The target was steroid Delta-isomerase from Actinomycetes.

Target sequence: MIEQFISATDAMGIVERLAQAKSRQDVTAAMAVYHPDAVLESPPLGTRHAGPEVENAVVGWFAFAPDYTVRVDGHGLHGETLCCCGEISFTPSFTWTGVALNGVRATVPVFMLFRFEDGRVSYESFHFDVAGVARQCGVEASDLVAAS

Starting antibody Fv, numbered sequentially along VH and VL: VH: QVQLQQSDAELVKPGASVKISCKASGYTDAFPNMHWVKQKPEQGLEWIGYILLNFGYTKYNEKFKGKATLTADKSSSTAYMQLNSLTSEDSAVYFCKMNSHAYWGQGTTLTVSS VL: DIVMTQSQKFMSTSLGNRVSVTCKASQNVSIYLAWFQQKPGQSPKTLIYSASERFSGVPDRFTGSGSGTDFTLTINNVQSEDLAEYFCQQYRRTPLTFGGGTKLEIK

Predicted starting complex, target first:
């Protein structure tokens, strides 16, 4: 077989580079991890960004969670698909409704799904506990999600 | 429906600065960006850059760095483009455009004349 | 920078005909290609995005096709109001770049 799947070491190396870029708010470094045709979904926020729109999502997350960190507690790789579980921590910097935040740094479970193409992230699904963030920060989950 | 309303045409002298506005309404995108485009008959359409309205993040065409400065007021959903050190080469119609492929403003004609 | 080339600067046709406007990218832009219509004295209007998706309110006689480097805007059953200039634009990579335009005349 001439086709090879990404190794677990390489996949986790890519995820680590992305996590570091997000924690230091380096848009250029984060975008270099994504494939140009990537799709980034955040189902808890009801958002999906594709291709050139992914930069908007990255910038938006950096503005919302400027002190974002992630700890990966476990992962599983099958073919080009990587699942990661762990915890994220951040202090939300705004609500979409203007309701005041209490300044607490929230820590909640996260589950992330990644797919890879040409050594870059071609798909990301970012699942975190929005209700848990809202509870810790003294707001409603609807305050943390852009409503249409 | 998304609407983009640009400020009125400007007639200015060389060396001056001008600030063109683009007020957005009717959009539902949580992360809208506002692009700016220059149009001259001889030079076609040129992308100047964009600003993310809610966050102030900018990206510029290298050709326009130093010439154009993009800002935004998220409370009024208004993007601004300031053009500095104006010369006759800056005379053009300037458009704002929401997102990379979507809605266009009506255009603002800038005339730089002594 | 990705160069967008529209080799036909002018096209003439008659009412009811089909015309095809072509656009070539110097590099792969995948499907991140838009088509705009600009009538004299007006701002551009989006016709097509993602290479083939019609923008809201655009008649179905406008269709887009292609991916990668070669793209086509097809206007079926040309109407008198289709007198305009047509531009392609890639939005896969900054700087965003436009084709030089194709002016459509209707006899």
């Amino acid at each position: 077989m001439i086709e090879q799947f990404i190794s677990a070491t390489d996949a986790m190396g890519i995820v680590e580079r992305l996590a570091q870029a997000k924690s230091r708010q380096d848009v250029t470094a984060a975008m270099a991890v994504y494939h140009p045709d990537a799709v980034l979904e955040s189902p808890p926020l009801g958002t999906r960004h594709a291709g050139p729109e992914v930069e908007n999502a990255v910038v938006g997350w950096f503005a919302f969670a400027p002190d974002y960190t992630v700890r990966v507690d476990g992962h599983g790789l099958h073919g080009e698909t990587l699942c990661c579980c762990g915890e994220i921590s951040f202090t939300p910097s705004f609500t979409w409704t203007g309701v005041a935040l209490n300044g607490v740094r929230a820590t909640v479970p996260v589950f992330m799904l990644f797919r890879f193409e040409d050594g870059r992230v071609s798909y990301e699904s970012f699942h975190f506990d929005v209700a848990g963030v809202a509870r810790q920060c003294g707001v409603e989950a609807s305050d943390l999600v852009a409503a249409s | 429906q998304v609407q983009l309303q640009q400020s009125d045409a400007e007639l200015v002298k060389p060396g001056a600065s001008v600030k063109i506005s683009c007020k957005a309404s009717g959009y539902t995108d949580a992360f809208p960006n506002m692009h700016w485009v220059k149009q001259k008959p001889e030079q076609g359409l040129e992308w100047i850059g964009y600003i993310l309205l809610n966050f102030g993040y900018t990206k510029y065409n290298e050709k326009f760095k130093g010439k154009a400065t993009l800002t935004a007021d998220k409370s009024s959903s208004t993007a601004y483009m300031q053009l500095n050190s104006l010369t006759s080469e800056d005379s053009a119609v300037y458009f704002c455009k929401m997102n990379s492929h979507a809605y266009w403003g009506q255009g603002t004609t800038l005339t730089v004349s002594s | 920078d990705i160069v967008m080339t529209q080799s036909q600067k002018f096209m003439s046709t008659s009412l009811g005909n089909r015309v095809s406007v072509t656009c070539k990218a110097s590099q792969n832009v995948s499907i991140y290609l838009a088509w705009f219509q600009q009538k004299p004295g007006q701002s551009p209007k989006t016709l097509i995005y993602s290479a083939s998706e019609r923008f809201s309110g655009v008649p179905d006689r406008f269709t887009g096709s292609g991916s990668g480097t070669d793209f086509t805007l097809t206007i079926n059953n040309v109407q008198s109001e289709d007198l305009a200039e047509y531009f392609c634009q890639q939005y896969r990579r900054t700087p965003l770049t436009f084709g030089g335009g194709t002016k459509l005349e209707i006899k």

Every structure and binding outcome here came from computer prediction, and none was measured.

## Variant 1: VH 57

Compared with the starting design, our first template, the binder carrying VH Y57I showed a large predicted loss of affinity. This CDR-H2 tyrosine had lain against target V27 and V59 and hydrogen-bonded to E55. Isoleucine, shorter and without a hydroxyl, presumably could not do both jobs, though the variant could not be placed reliably.

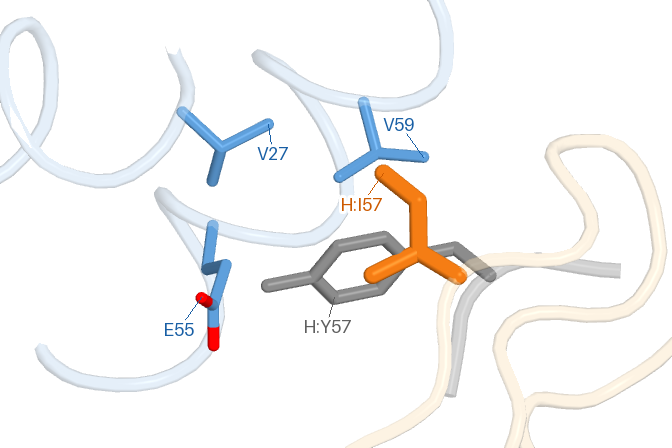
VH Y57I on the template's pose near target V27, E55 and V59, with the old side chain gray, the new orange and the target blue. Dashes in these pictures mark polar contacts in a single prediction; the description keeps to bonds found in a majority of the models.

## Variant 2: VH 100 and VL 32

After VH S100R and VL Y32W, the binder was predicted to bind tighter. In CDR-H3, arginine formed a salt bridge with target E53, where serine had made no lasting contact. In CDR-L1, tryptophan kept tyrosine's packing on target G51 and P52, added A50 and hydrogen-bonded to D37. Either could have helped, and both entered the template.

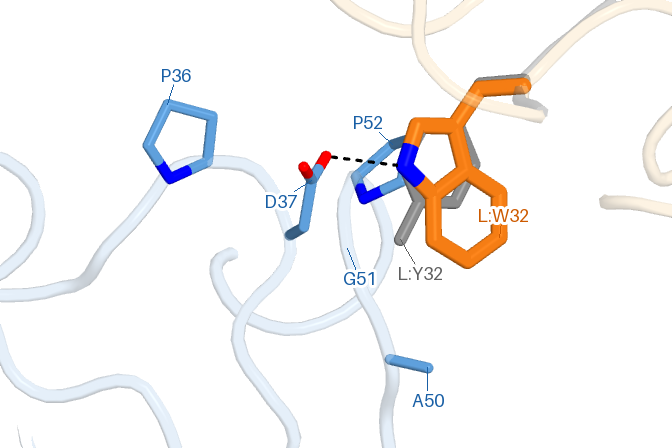
VL Y32W beside target D37, A50, G51 and P52.

## Variant 3: VH 26, 30, 33 and 54

Relative to the template, the variant combining VH G26A, A30P, N33S and N54F was expected to bind better. Proline 30 rested on target A146, whereas alanine had met W96. Position 26 stayed off the target, while 33 and 54 still only grazed target N56 and W96, respectively. VH R100 gained a salt bridge to target E55. No edit could be singled out, and all four were kept.

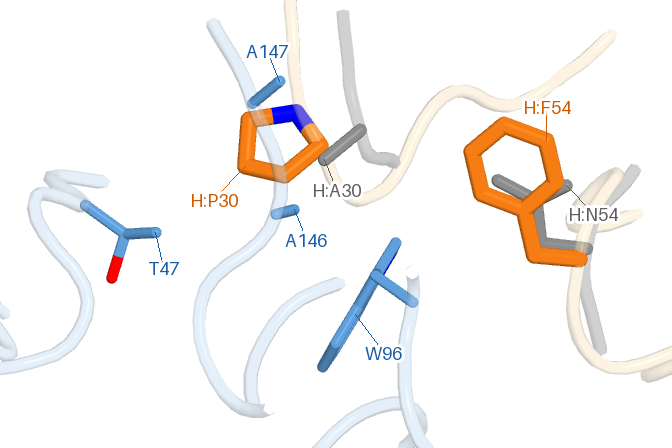
VH A30P and N54F near target T47, W96 and A146.

## Variant 4: VH 33 and VL 32

The variant with VH S33H and VL W32M looked, in prediction, like a much worse binder than the template. It gave up tryptophan's ring and put a larger residue near target N56. With no dependable model of the complex, the cause stayed open.

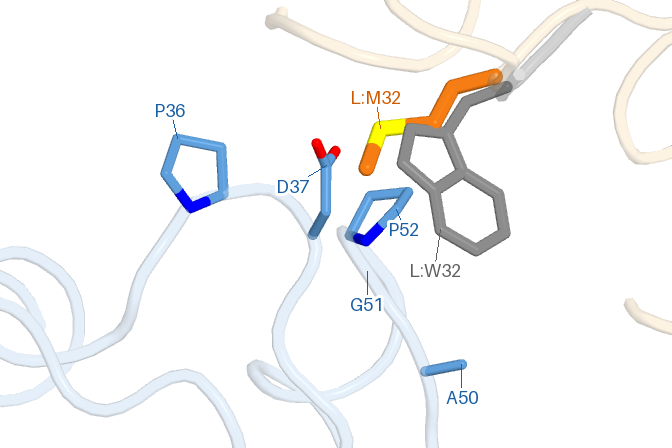
VL W32M on the template's pose, near target D37, G51 and P52.

## Variant 5: VL 32

On its own, VL W32M sharply decreased the binder's predicted affinity, so histidine was not needed to explain the previous result. Methionine touched target D37 and G51 but lost the hydrogen bond and the packing on A50 and P52. A flexible chain seemed a poor substitute for a flat ring here.

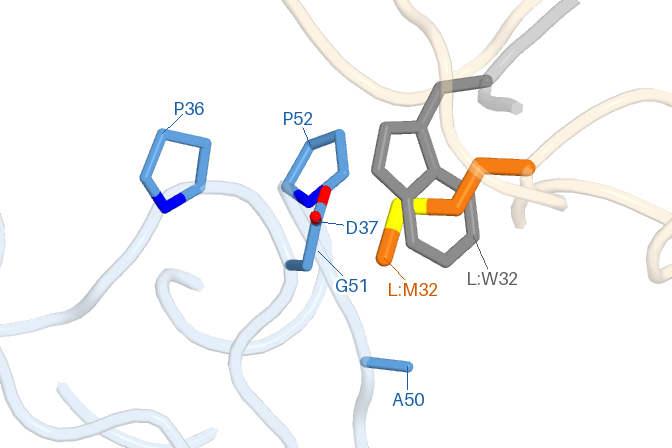
VL W32M beside target D37, A50, G51 and P52.

## Variant 6: VL 92

Against the template, the binder carrying VL R92H showed essentially no change in predicted affinity. This CDR-L3 arginine had contacted target P36 and paired with D37, while histidine merely brushed P36 and P52. The salt bridge therefore seemed dispensable. The template kept arginine.

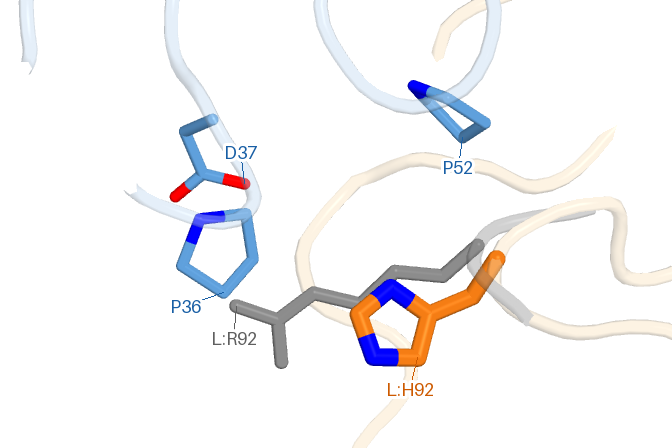
VL R92H near target P36, D37 and P52.

## Variant 7: VH 31, VL 91 and 92

After VH F31M with VL Y91M and R92D, the binder was predicted to bind far more loosely. In CDR-H1, F31 had nestled among target H49, N56, A57, G60 and W96, and methionine hardly engaged that patch. VL 91 loosened its hold on target P52, and aspartate forfeited the salt bridge to D37. Losing two rings was a plausible cause.

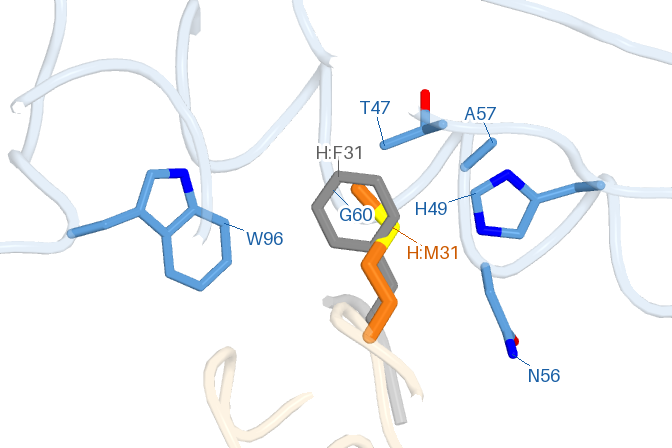
VH F31M among target H49, N56, A57, G60 and W96.

## Variant 8: VH 101, VL 32 and 91

Relative to the template, VH H101R with VL W32L and Y91A was expected to bind much worse. H101 had only skimmed target E53, but both VL rings had pressed on target P52. Their removal may have undone that side of the interface, although no trustworthy pose emerged.

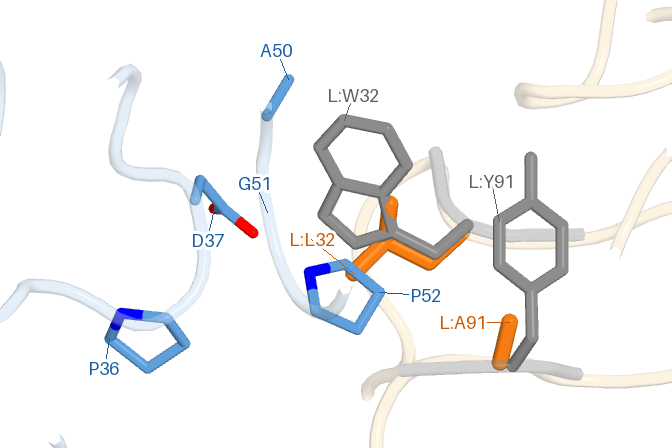
VL W32L and Y91A on the template's pose, near target D37, G51 and P52.

## Variant 9: VH 100 and VL 32

The variant with VH R100S and VL W32Y, both reversions, looked like a worse binder in the model. Serine hydrogen-bonded to target E53 but lost arginine's salt bridge to E55. Tyrosine bonded to the backbone of target D37, and neither residue now packed against P52. The pair again mattered, with their shares unresolved.

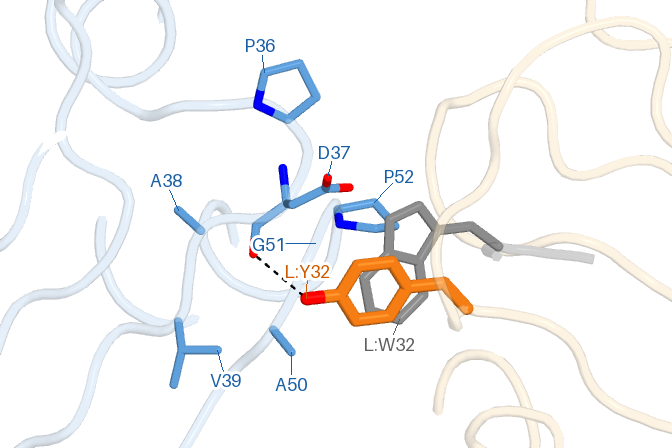
VL W32Y beside target D37, A50, G51 and P52.

## Variant 10: VL 32 and 92

Together, VL W32D and R92Y greatly decreased predicted affinity. No convincing pose was found. Aspartate replaced a broad ring with a negative charge beside target D37, just as the neighbouring arginine disappeared, so lost packing and repulsion were both possible.

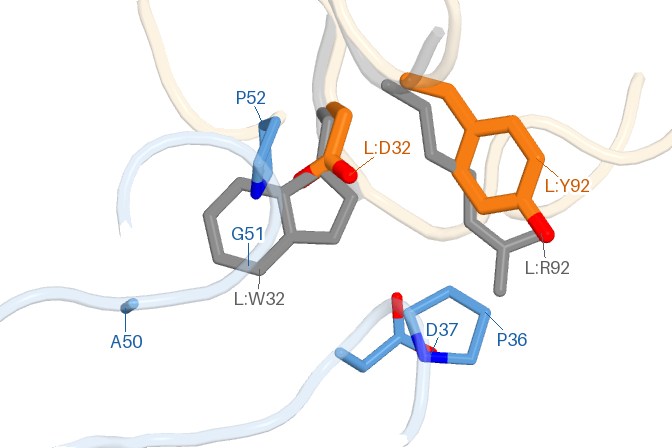
VL W32D and R92Y on the template's pose, near target P36, D37 and P52.

## Variant 11: VL 92, 93 and 96

Compared with the template, the binder carrying VL R92Y, R93S and L96N showed a predicted gain in affinity. Tyrosine kept the contact with target P36 without the salt bridge, while S93 and N96 made no persistent contact. VH R100 gained a hydrogen bond to target N56. All three edits were carried forward, and tyrosine's acceptance here made W32D the likelier culprit in variant 10.

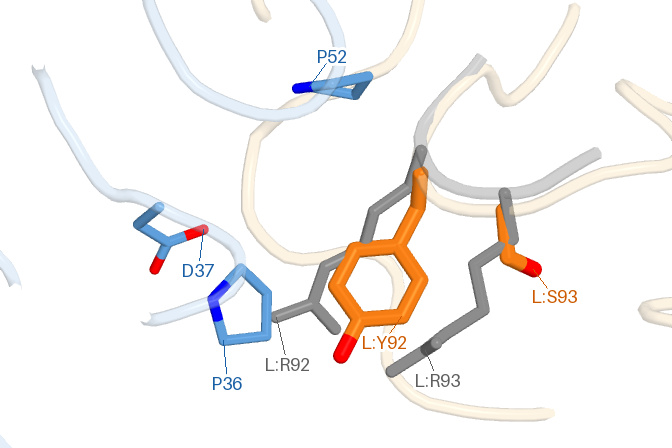
VL R92Y and R93S near target P36, D37 and P52.

## Variant 12: VH 57 and 99, VL 91

After VH Y57F and N99A with VL Y91N, the binder was modelled as binding much more loosely. Phenylalanine still met target V27 and V59 but could not hydrogen-bond to E55. The other two positions touched the target only lightly, before and after. The binder shifted, and VH R100 lost its bonds to target E55 and N56. The missing hydroxyl was just one suspect.

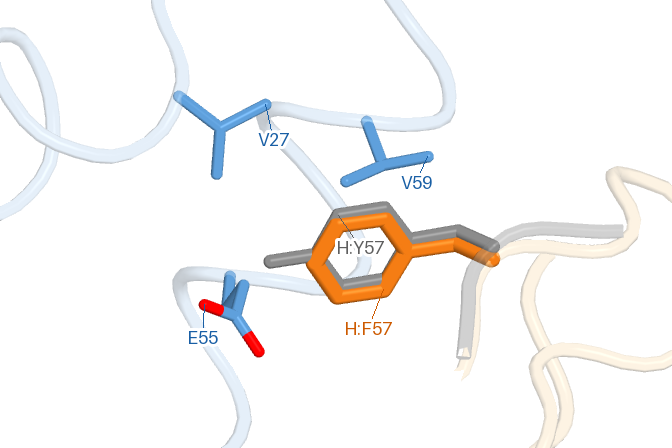
VH Y57F beside target V27, E55 and V59.

## Variant 13: VH 57

Relative to the template, VH Y57E was predicted to bind worse. Glutamate retained contact with target V59 but lost V27 and E55, and VH Y50 also lost its hydrogen bond to target E55. An acid seemed ill suited to a spot bordered by two valines and another acid.

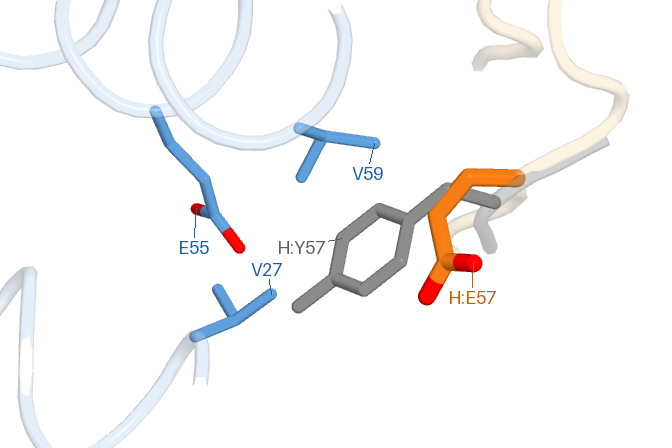
VH Y57E beside target V27, E55 and V59.

## Variant 14: VH 31, 33, 55 and 57

The VH F31L, S33L, F55R and Y57Q variant looked like a far worse binder computationally, and its placement was uncertain. Three rings vanished at once, including F55, which had covered target V59, G60, A63 and F94. That greasy patch would be expected to suit arginine poorly, but blame could not be apportioned.

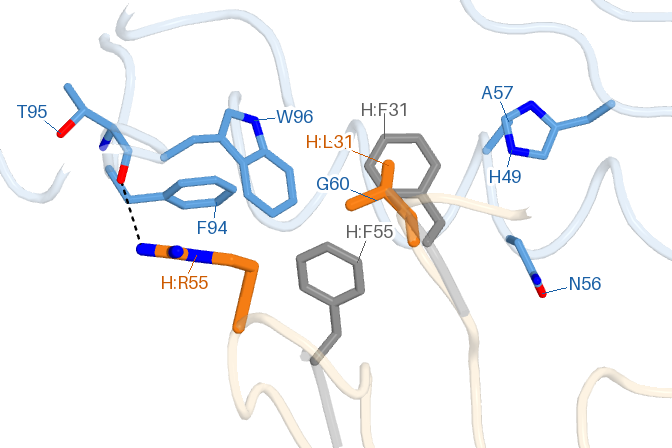
VH F31L and F55R near target H49, G60, F94 and W96.

## Variant 15: VH 30 and VL 32

Combined, VH P30K and VL W32Y left predicted affinity about unchanged. Proline had rested on target W96 and A146; lysine hydrogen-bonded to the backbone of L45, G46 and A146. Tyrosine held target G51 and P52 but lost A50 and the bond to D37. A gain may have offset a loss, or both edits were neutral. The template stayed.

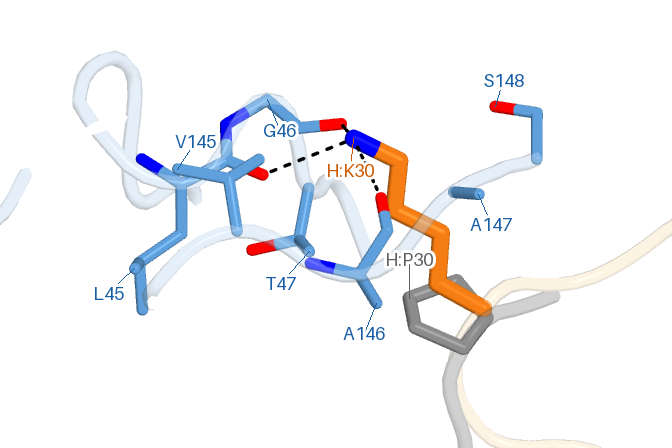
VH P30K near target L45, G46, T47 and A146.

## Variant 16: VH 53

Compared with the template, the binder carrying VH L53P showed higher predicted affinity, and it became the new template. Neither residue maintained contact with the target, so contacts did not explain the gain. Proline may have stiffened CDR-H2 in a useful shape.

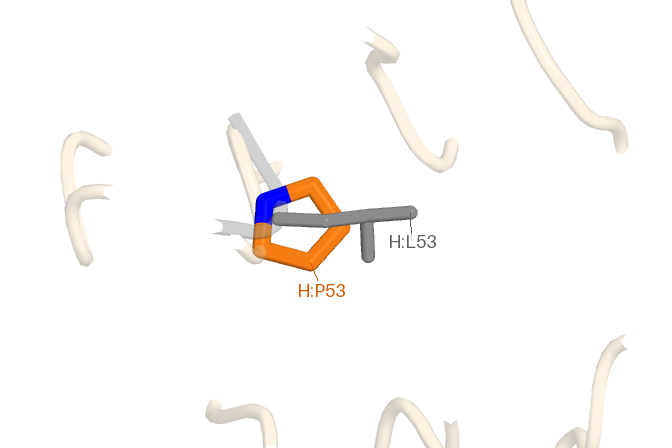
VH L53P, with no target residue close enough to draw.

## Variant 17: VH 52

After VH L52Q, the binder was expected to bind far more loosely. Leucine had sat against target N56 and V59, which glutamine scarcely reached. The pose moved, and VH R100 lost its hydrogen bond to target N56. A nonpolar side chain here apparently helped seat the binder.

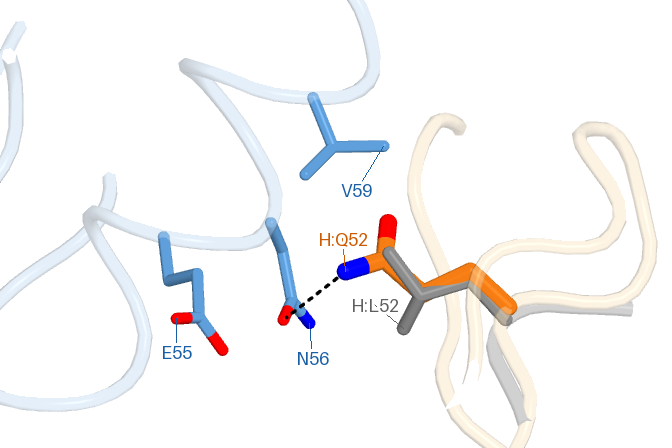
VH L52Q near target E55, N56 and V59.

## What the predictions favored

Variant 16 was the best design, predicted to bind far better than the start. It carried VH G26A, A30P, N33S, L53P, N54F and S100R, with VL Y32W, R92Y, R93S and L96N.

Its sequence was: VH: QVQLQQSDAELVKPGASVKISCKASAYTDPFPSMHWVKQKPEQGLEWIGYILPFFGYTKYNEKFKGKATLTADKSSSTAYMQLNSLTSEDSAVYFCKMNRHAYWGQGTTLTVSS VL: DIVMTQSQKFMSTSLGNRVSVTCKASQNVSIWLAWFQQKPGQSPKTLIYSASERFSGVPDRFTGSGSGTDFTLTINNVQSEDLAEYFCQQYYSTPNTFGGGTKLEIK

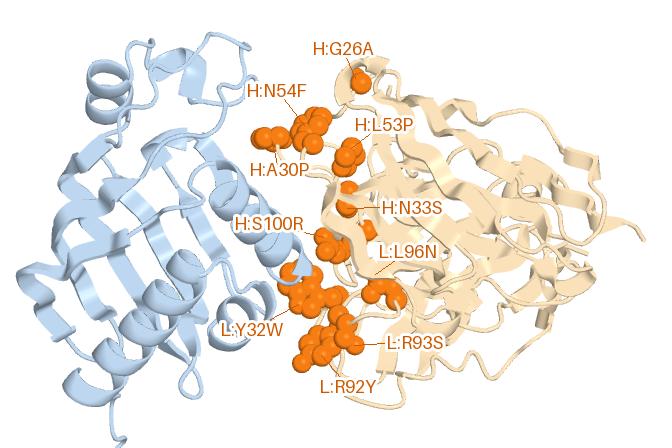
The whole final complex, target pale blue and binder pale orange, with side chains that differ from the start as orange spheres.

The predictions favored nonpolar cover for the target helix spanning N56 to A63 and for nearby F94 and W96: leucine at VH 52, tyrosine at VH 57 and, on evidence from combined edits only, phenylalanine at VH 31 and 55. Around target E55 they favored hydrogen-bond donors and positive charge, supplied by VH Y50, K59 and R100, though the first two were never varied.

Over target D37 and A50 to P52, the preference was an aromatic ring at VL 32, tryptophan or, in one combination, tyrosine. VL 92 was permissive and needed no salt bridge. Proline at VH 53 helped from outside the interface.

The edits to avoid, on these predictions, were those that traded the central rings for aliphatic side chains, put acids beside target D37 or E55, or placed polar glutamine at VH 52.